# Side-chain changes in a minibinder against a DUF4145 protein

The target was a DUF4145 domain-containing protein from Corallococcus. Its site was a mostly helical surface of hydrophobic, polar and charged residues.

Target sequence: MTSPPFPIPSRHTWHHHLPPPIRTLLEQVQEAVKHRLNILSVAGLRMLVEAAGKTEAPEASSLRGYLEAFLRRGLIGRRLQVWLLAVVEHGNKAIHESVAVQDEDLDALLLSVEHLLQELYGLQAAVPPCPRRSTIS

Starting minibinder, 67 residues: DLEKELQKLLKKLRDKPSEKVIKLFKLFVEYAIAIKNGASASELEKIRKEIMELFEEIEKEEEEEEQ

This is the structural model for those sequences.
């Protein structure tokens, strides 16, 4: 009766604050991951990063640039940046080379994108719990 | 079977994820799940038709934008 395999924010609390196209896409990607549709999952995760980047860091001109802007603004830490860069790399390979990731990596990649979206959009809402700055204990 | 169409979808998602392209992504997810769940040939063909119709719509819109 173990806890979930990764820290999960209350998915119903923060999903309602996502821009509708991003929320719709996230829900479809979550379904793809649940069914281990590796190529579709990773491509969708890359699209989520791009959609968030175009909306929230429009001054940048690349996926890597979006993540660098988020890091400079303190919206993500360096560890999360590494995971999100892995999403970008694997997404590019899925799109261009049809290369799938391992099933166990899908959960970690999804979690990294969910953390990004929660940082970008969850803090803009009135969140009842007081946030902690430590991202990794 | 739909591998060529999947590659076309992935490239369209990379270029510009419009509402119709996102809907196409949803249909591919539904199709893949239906296959894994052993859906009937009739159900798979229904989803396949929706995919192909939406591709035609997207391609027509792209031609009109090019003038």
């Amino acid at each position: 009766m173990t806890s979930p395999p990764f820290p999960i924010p209350s998915r119903h609390t923060w999903h309602h604050h996502l821009p509708p196209p991003i929320r719709t896409l996230l829900e479809q990607v979550q379904e793809a991951v649940k069914h281990r549709l590796n190529i579709l999952s990773v491509a969708g995760l890359r699209m989520l990063v791009e959609a968030a980047g175009k909306t929230e860091a429009p001054e940048a001109s690349s996926l890597r640039g979006y993540l660098e802007a988020f890091l400079r603004r303190g919206l993500i830490g360096r560890r999360l940046q590494v995971w999100l860069l892995a999403v970008v790399e694997h997404g590019n390979k899925a799109i261009h080379e049809s290369v799938a990731v391992q099933d166990e990596d899908l959960d970690a990649l999804l979690l990294s994108v969910e953390h990004l979206l929660q940082e970008l959009y969850g803090l803009q809402a009135a969140v009842p719990p007081c946030p902690r700055r430590s991202t990794i204990s | 079977d739909l591998e060529k169409e999947l590659q076309k979808l992935l490239k369209k998602l990379r270029d510009k994820p419009s509402e119709k392209v996102i809907k196409l992504f949803k249909l591919f997810v539904e199709y893949a799940i239906a296959i894994k769940n052993g859906a009937s040939a009739s159900e798979l063909e229904k989803i396949r038709k929706e995919i192909m119709e939406l591709f035609e719509e997207i391609e027509k819109e792209e031609e009109e934008e090019e003038q």

All structures and binding outcomes here were computed, not measured. Each trial changed the baseline, the best binder up to that point. Target residues are labelled as such, and all others belong to the binder.

## Trial 1

K11E+R14S+D15G altered helix 1 and the following loop. K11 had no steady contact, and D15 grazed target K54. R14 lay against target I95 and the like-charged R46, and hydrogen-bonded to target H96.

This binder was predicted to perform much like the baseline, which stayed. E11 found no partner, S14 and G15 made only glancing contacts, and Q7 lost its hydrogen bond to target S98. Relief of charge repulsion may have offset the lost bonds.

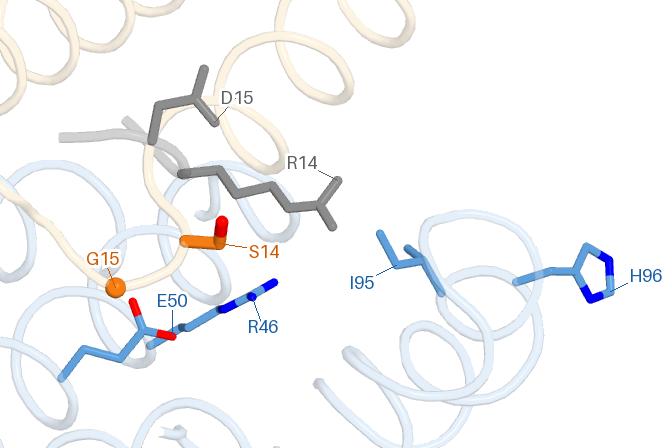
R14S+D15G, old side chains gray and new orange, with target R46, E50, I95 and H96 in blue. Here and below, any dashes link polar atoms that lie close in one sampled model; the description keeps to bonds found in a majority of the models.

## Trial 2

Q7A+K11E+D15G repeated two of those changes and shortened Q7, the helix 1 partner of target S98.

The changes probably left the binder binding more tightly, and it became the baseline. E11 formed a salt bridge with target R46 and packed against target I95, while E3 gained hydrogen bonds to the backbone of target N38 and I39. Since K11E had made no bridge in trial 1, the small A7, the retained R14 or both may have helped seat the helix.

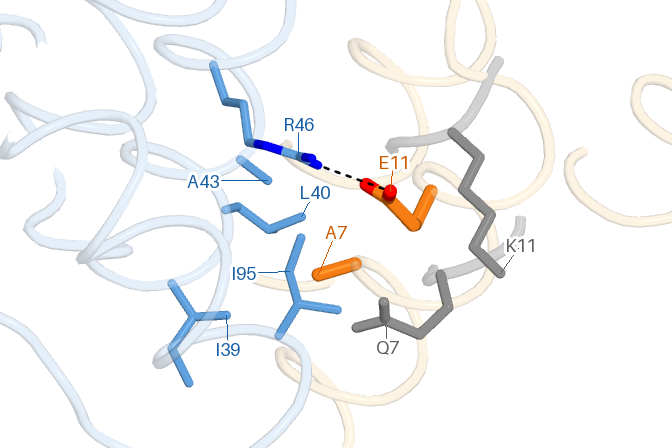
Q7A+K11E with target I39, L40, A43, R46 and I95.

## Trial 3

Before E3L+K8W+F28R, E3 hydrogen-bonded to the backbone of target N38, I39 and L40. K8 grazed target I95, and F28 in helix 2 rested on target L40.

As modeled, the set appeared to impair binding. The binder shifted, E11 lost its salt bridge, and W8 found no partner. Leucine's inability to accept hydrogen bonds, and a charged R28 beside target L40, may both have contributed.

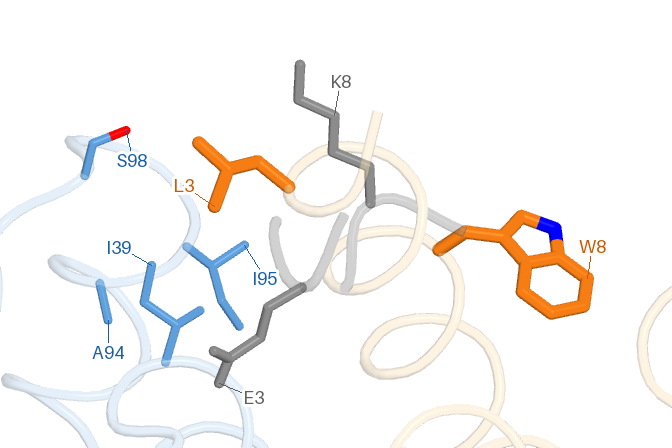
E3L+K8W with target I39, A94, I95 and S98.

## Trial 4

E11I+I22V+K36Y replaced the glutamate paired with target R46 and two helix 2 residues. I22 had touched target P21 and L25, and K36 had hydrogen-bonded to the backbone of target H35.

This binder was predicted to underperform the baseline by far, and could not be placed reliably. Removing polar anchors from both helices was a plausible cause.

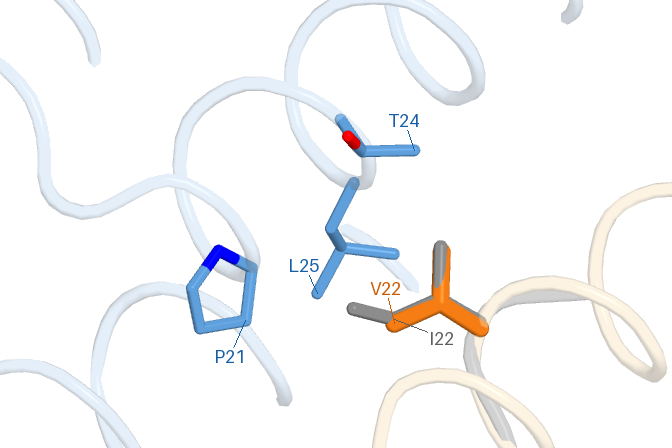
I22V with target P21, T24 and L25.

## Trial 5

E3V+A7Y+F25H changed the backbone-binding E3, the lightly contacting A7, and F25, which sat on helix 2 among target L25, Q28, V29, L40, G44 and M47.

The predicted result was much looser binding, with no dependable pose. Histidine likely suited that hydrophobic patch poorly, though the other changes could also have been responsible.

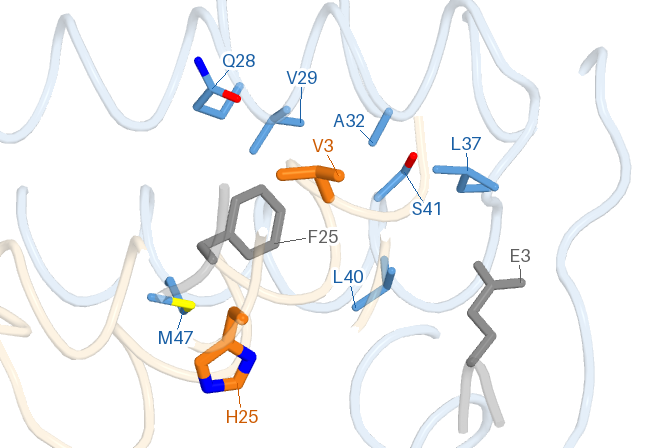
E3V+F25H with target Q28, V29, L37, L40 and M47.

## Trial 6

E3L+K36L put leucines where side chains had bonded to the target backbone, at N38 to L40 and at H35.

The modeled pair appeared to impair binding severely, leaving the pose uncertain. E3L had done less harm in trial 3, which suggested a role for K36, although the accompanying changes differed.

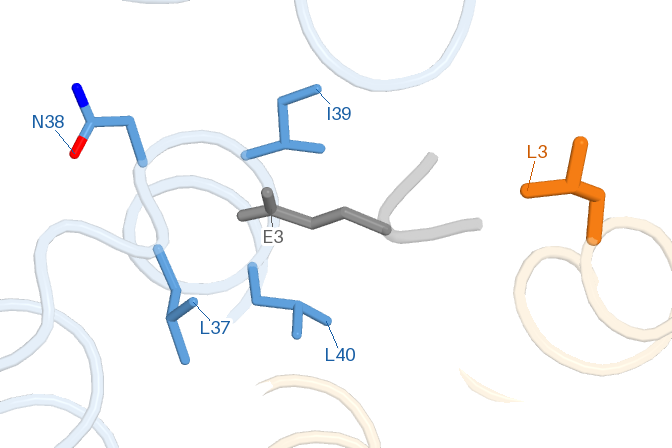
E3L with target L37, N38, I39 and L40.

## Trial 7

K4L+P17L+A32F spanned helix 1, the loop and helix 2. K4 had hydrogen-bonded to target S98, P17 had touched target A51, and A32 had touched target L37.

The binder underperformed the baseline in the prediction. L17 additionally reached target P21 and L25, and F32 reached target L40, but L4 lost contact and E3 let go of target L40. The added hydrophobic packing apparently did not repay the lost hydrogen bonds.

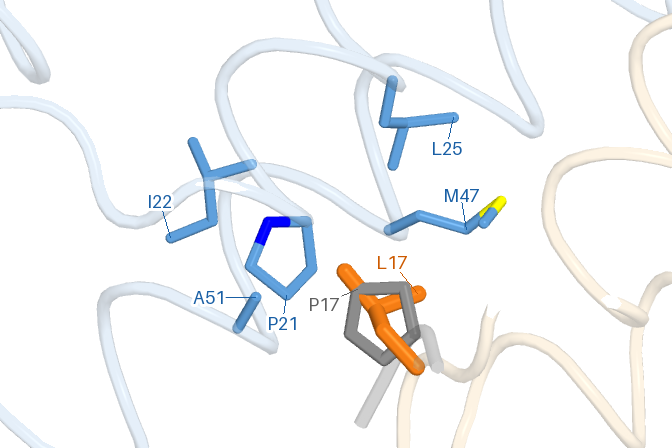
P17L with target P21, L25, M47 and A51.

## Trial 8

K4H+L10F changed the partner of target S98 and enlarged a helix 1 leucine that only brushed target L40.

The pair was expected to leave the binder binding less tightly. F10 packed against target A43, M47 and I95, but H4 had no steady contact and E3 lost its bonds to target N38 and I39. The phenyl ring may have displaced helix 1, or histidine may have lacked reach.

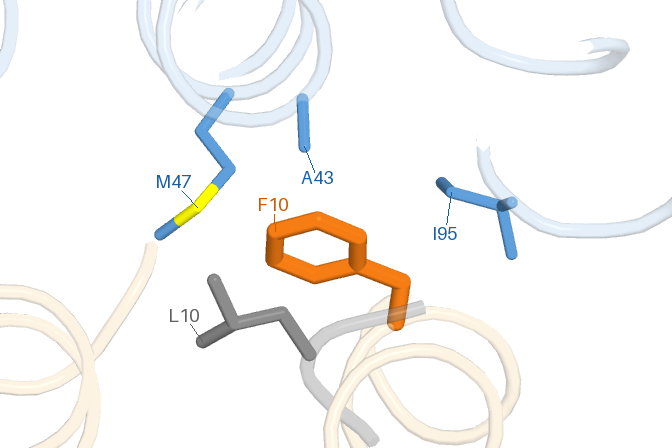
L10F with target A43, M47 and I95.

## Trial 9

K4V+L10A made those same residues, near target S98 and L40, smaller.

This pair appeared to impair modeled binding. Neither new residue held a contact, E3 lost its bond to target L40, and E11 lost its salt bridge. A shorter residue at position 4 was shared with trials 7 and 8, making it a likely contributor.

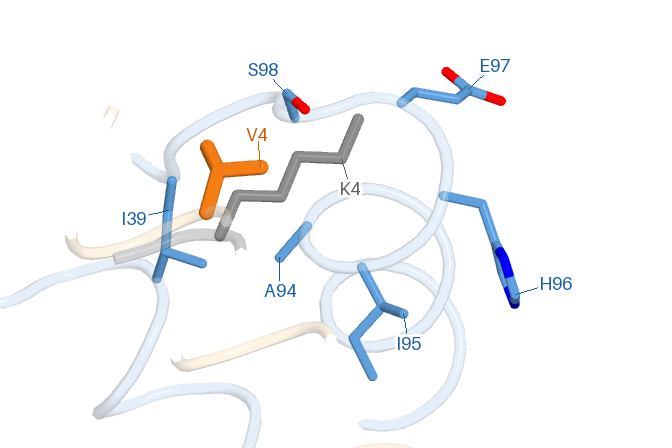
K4V with target I39, A94, I95 and S98.

## Trial 10

Before L6F+R14M+F25H, L6 in helix 1 grazed target L40, R14 lay near target R46, and F25 filled the hydrophobic patch.

The binder fell far below the baseline in predicted binding, and no reliable pose emerged. F25H, shared with trial 5, was the main suspect, but it was not isolated.

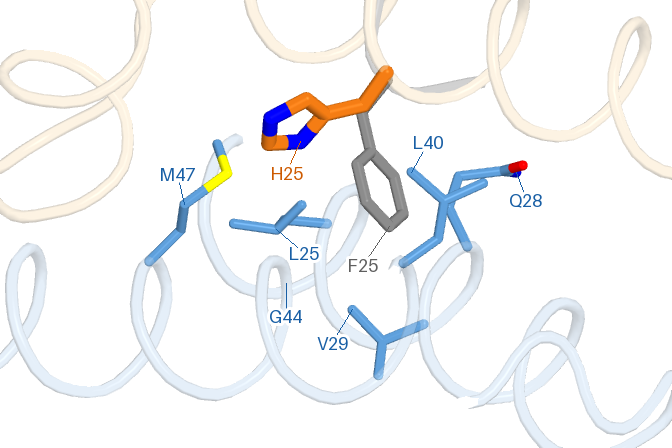
F25H with target L25, Q28, V29, L40, G44 and M47.

## Trial 11

K4R+N37Q lengthened the side chain bonded to target S98 and a helix 2 residue with no steady contact.

The pair probably left binding tighter, according to the model, and joined the baseline. R4 kept the bond to target S98 and added packing against target I95, while Q37 only skimmed target H35. The contacts suggested a benefit from arginine's reach and hydrogen-bond donors, without excluding one from Q37.

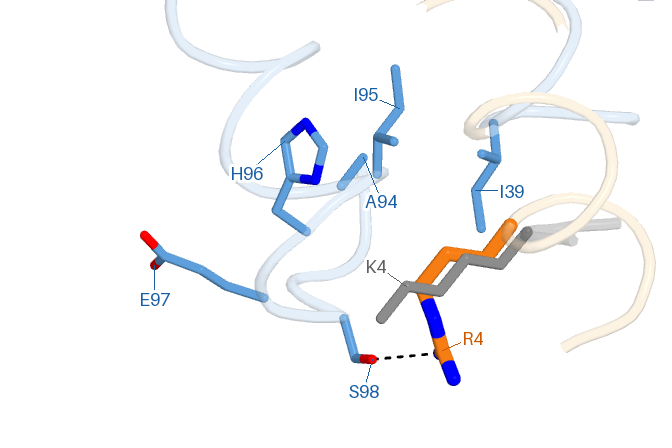
K4R with target I39, A94, I95 and S98.

## Trial 12

E11D+P17V+Q37D shortened the acid paired with target R46, replaced the proline on target A51, and put a charge near target H35.

As modeled, these changes greatly impaired binding and gave no trustworthy placement. Aspartate may have been too short for the salt bridge, or losing proline may have loosened the loop.

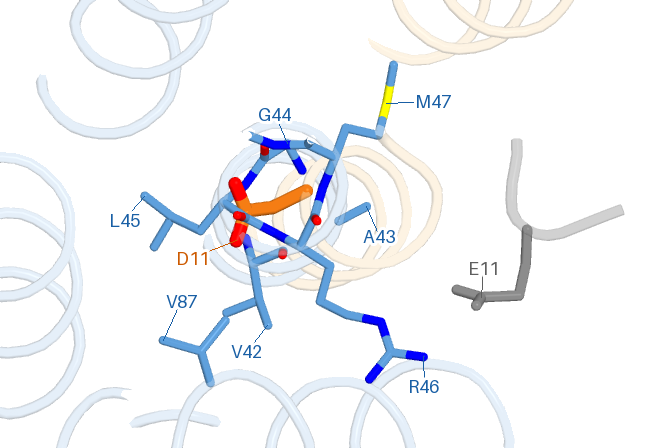
E11D with target A43, R46 and M47.

## Trial 13

L6I+K26A+V29I changed residues resting on target L40, Q28 and A32, respectively.

This binder was predicted to underperform the baseline. I6 kept its contact, A26 met target T24, L25 and Q28, and I29 moved onto target Q28. F25 lost target Q28 and V29, so repacking along helix 2 may have unseated the ring.

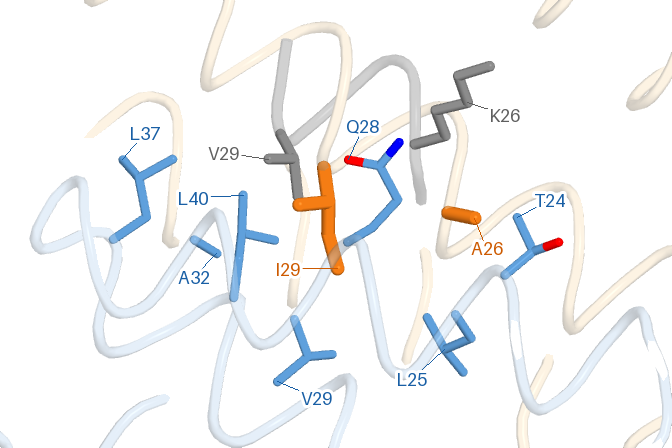
K26A+V29I with target T24, L25, Q28, V29 and A32.

## Trial 14

A7F+I22W introduced aromatic rings where A7 touched target I95 and I22 touched target P21, T24 and L25.

The binder was expected to bind far less tightly. Neither ring gained a partner, R4 lost target I95 and S98, and E3 lost its bond to target L40. There was probably too little room at one or both positions.

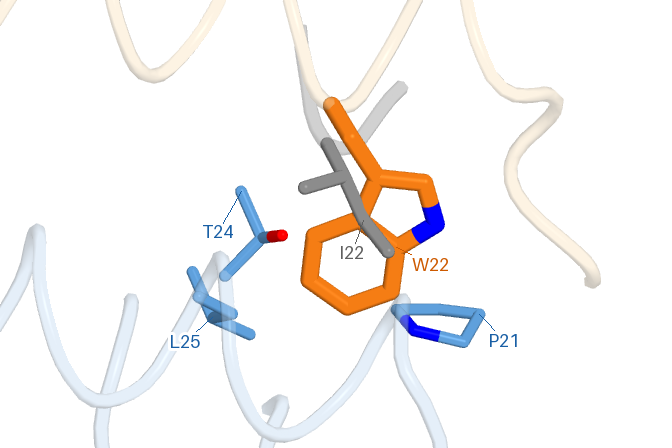
I22W with target P21, T24 and L25.

## Trial 15

K36F+Q37H replaced the lysine bonded to the backbone of target H35 and the glutamine grazing that residue.

The modeled pair appeared to impair binding sharply, with no credible pose. Phenylalanine's side chain cannot donate a hydrogen bond to a backbone carbonyl, which may explain much of the loss.

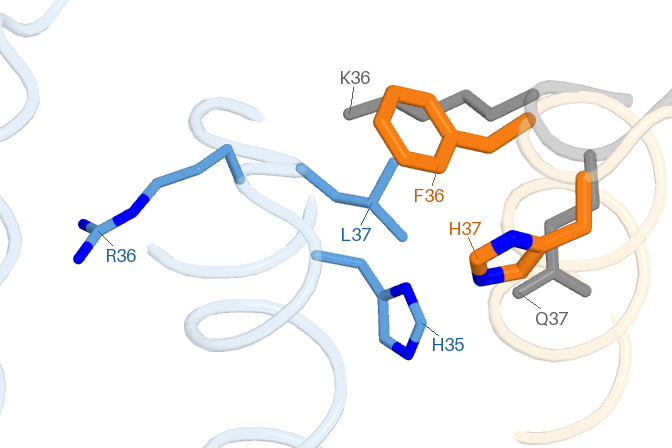
K36F+Q37H with target H35, R36 and L37.

## Trial 16

A32Y+K36A enlarged the residue on target L37 and truncated the partner of target H35.

The binder greatly underperformed the baseline in the computation. Y32 touched target L37 and L40, but A36 made no contact, the binder shifted, and E3 lost its bonds to target N38 and I39. The missing lysine and the bulky ring were both plausible causes.

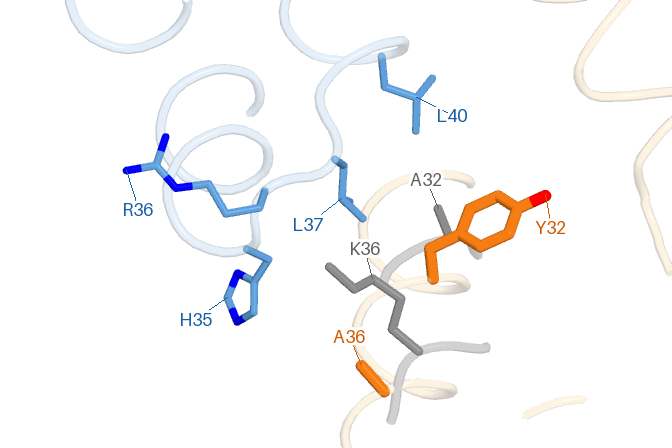
A32Y+K36A with target H35, R36, L37 and L40.

## Trial 17

L6F+A32L enlarged the residues packed against target L40 and L37, respectively.

The pair was predicted to leave binding tighter and was carried forward. L32 stayed on target L37, while F6 only brushed target L40. R4 traded its bond to target S98 for one to the backbone of target A94, A7 gained target I39, and E11 gained target H96. The changed residues' own contacts did not explain the gain, which may have come from helix 1 settling differently.

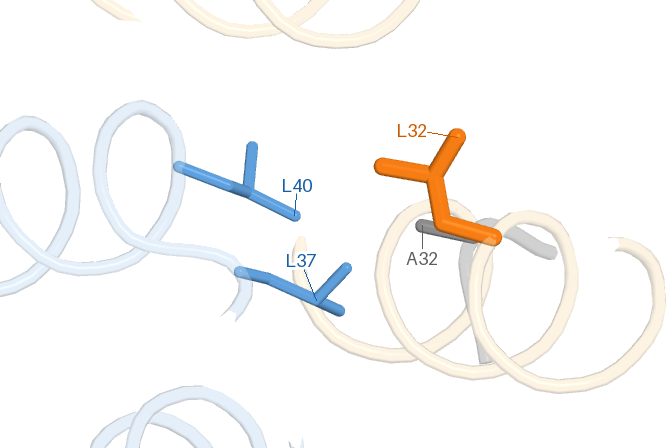
A32L with target L37 and L40.

## Trial 18

L9M+I35M changed one residue in each contacting helix, neither with a steady target partner.

As modeled, the pair left binding about the same, and the baseline stayed. Neither methionine engaged the target, and contacts gained and lost elsewhere seemingly balanced.

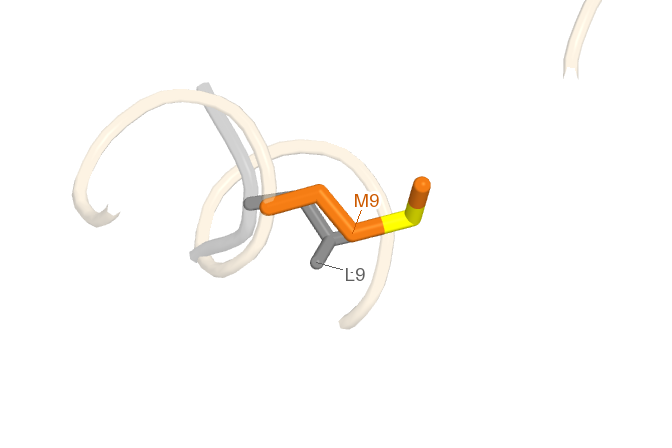
L9M, with no target residue near enough to draw.

## The final design and what the predictions favored

The best design came from trial 17 and carried K4R+L6F+Q7A+K11E+D15G+A32L+N37Q. It was predicted to bind far better than the start, with a confidently modeled interface.

Final sequence: DLEREFAKLLEKLRGKPSEKVIKLFKLFVEYLIAIKQGASASELEKIRKEIMELFEEIEKEEEEEEQ

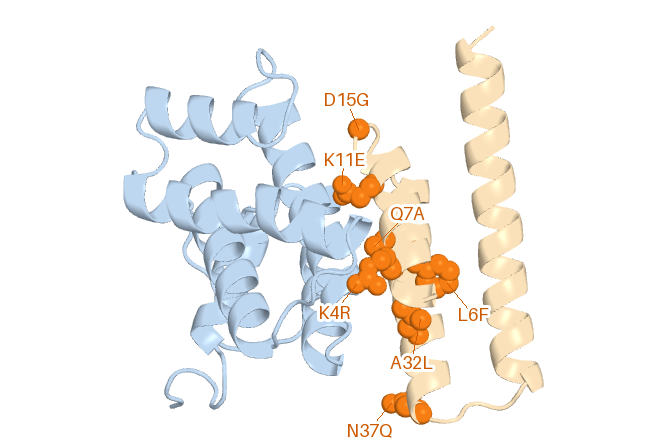
The final complex, target pale blue and binder pale orange, with side chains changed from the start as orange spheres.

Because changes came in groups, preferences at single positions remained inferences. The predictions favored a hydrophobic center on helix 2: phenylalanine at 25 against target L25, V29, L40 and M47, supported by I22, F28, V29 and I33, with leucine at 32 on target L37.

Around it they favored long, charged side chains. Glutamate at 3 bonded to the backbone of target N38 to L40, arginine at 4 to that of target A94, and lysine at 36 to that of target H35. Glutamate at 11 paired with target R46, and R14 with target E50. Position 7 did best as a small alanine.

The predictions disfavored designs with aromatic rings at 7, 22 or 32, histidine at 25, shorter residues at 4 or 11, or any tested replacement of E3 or K36. Extra hydrophobic contact was not favored when it cost these polar anchors.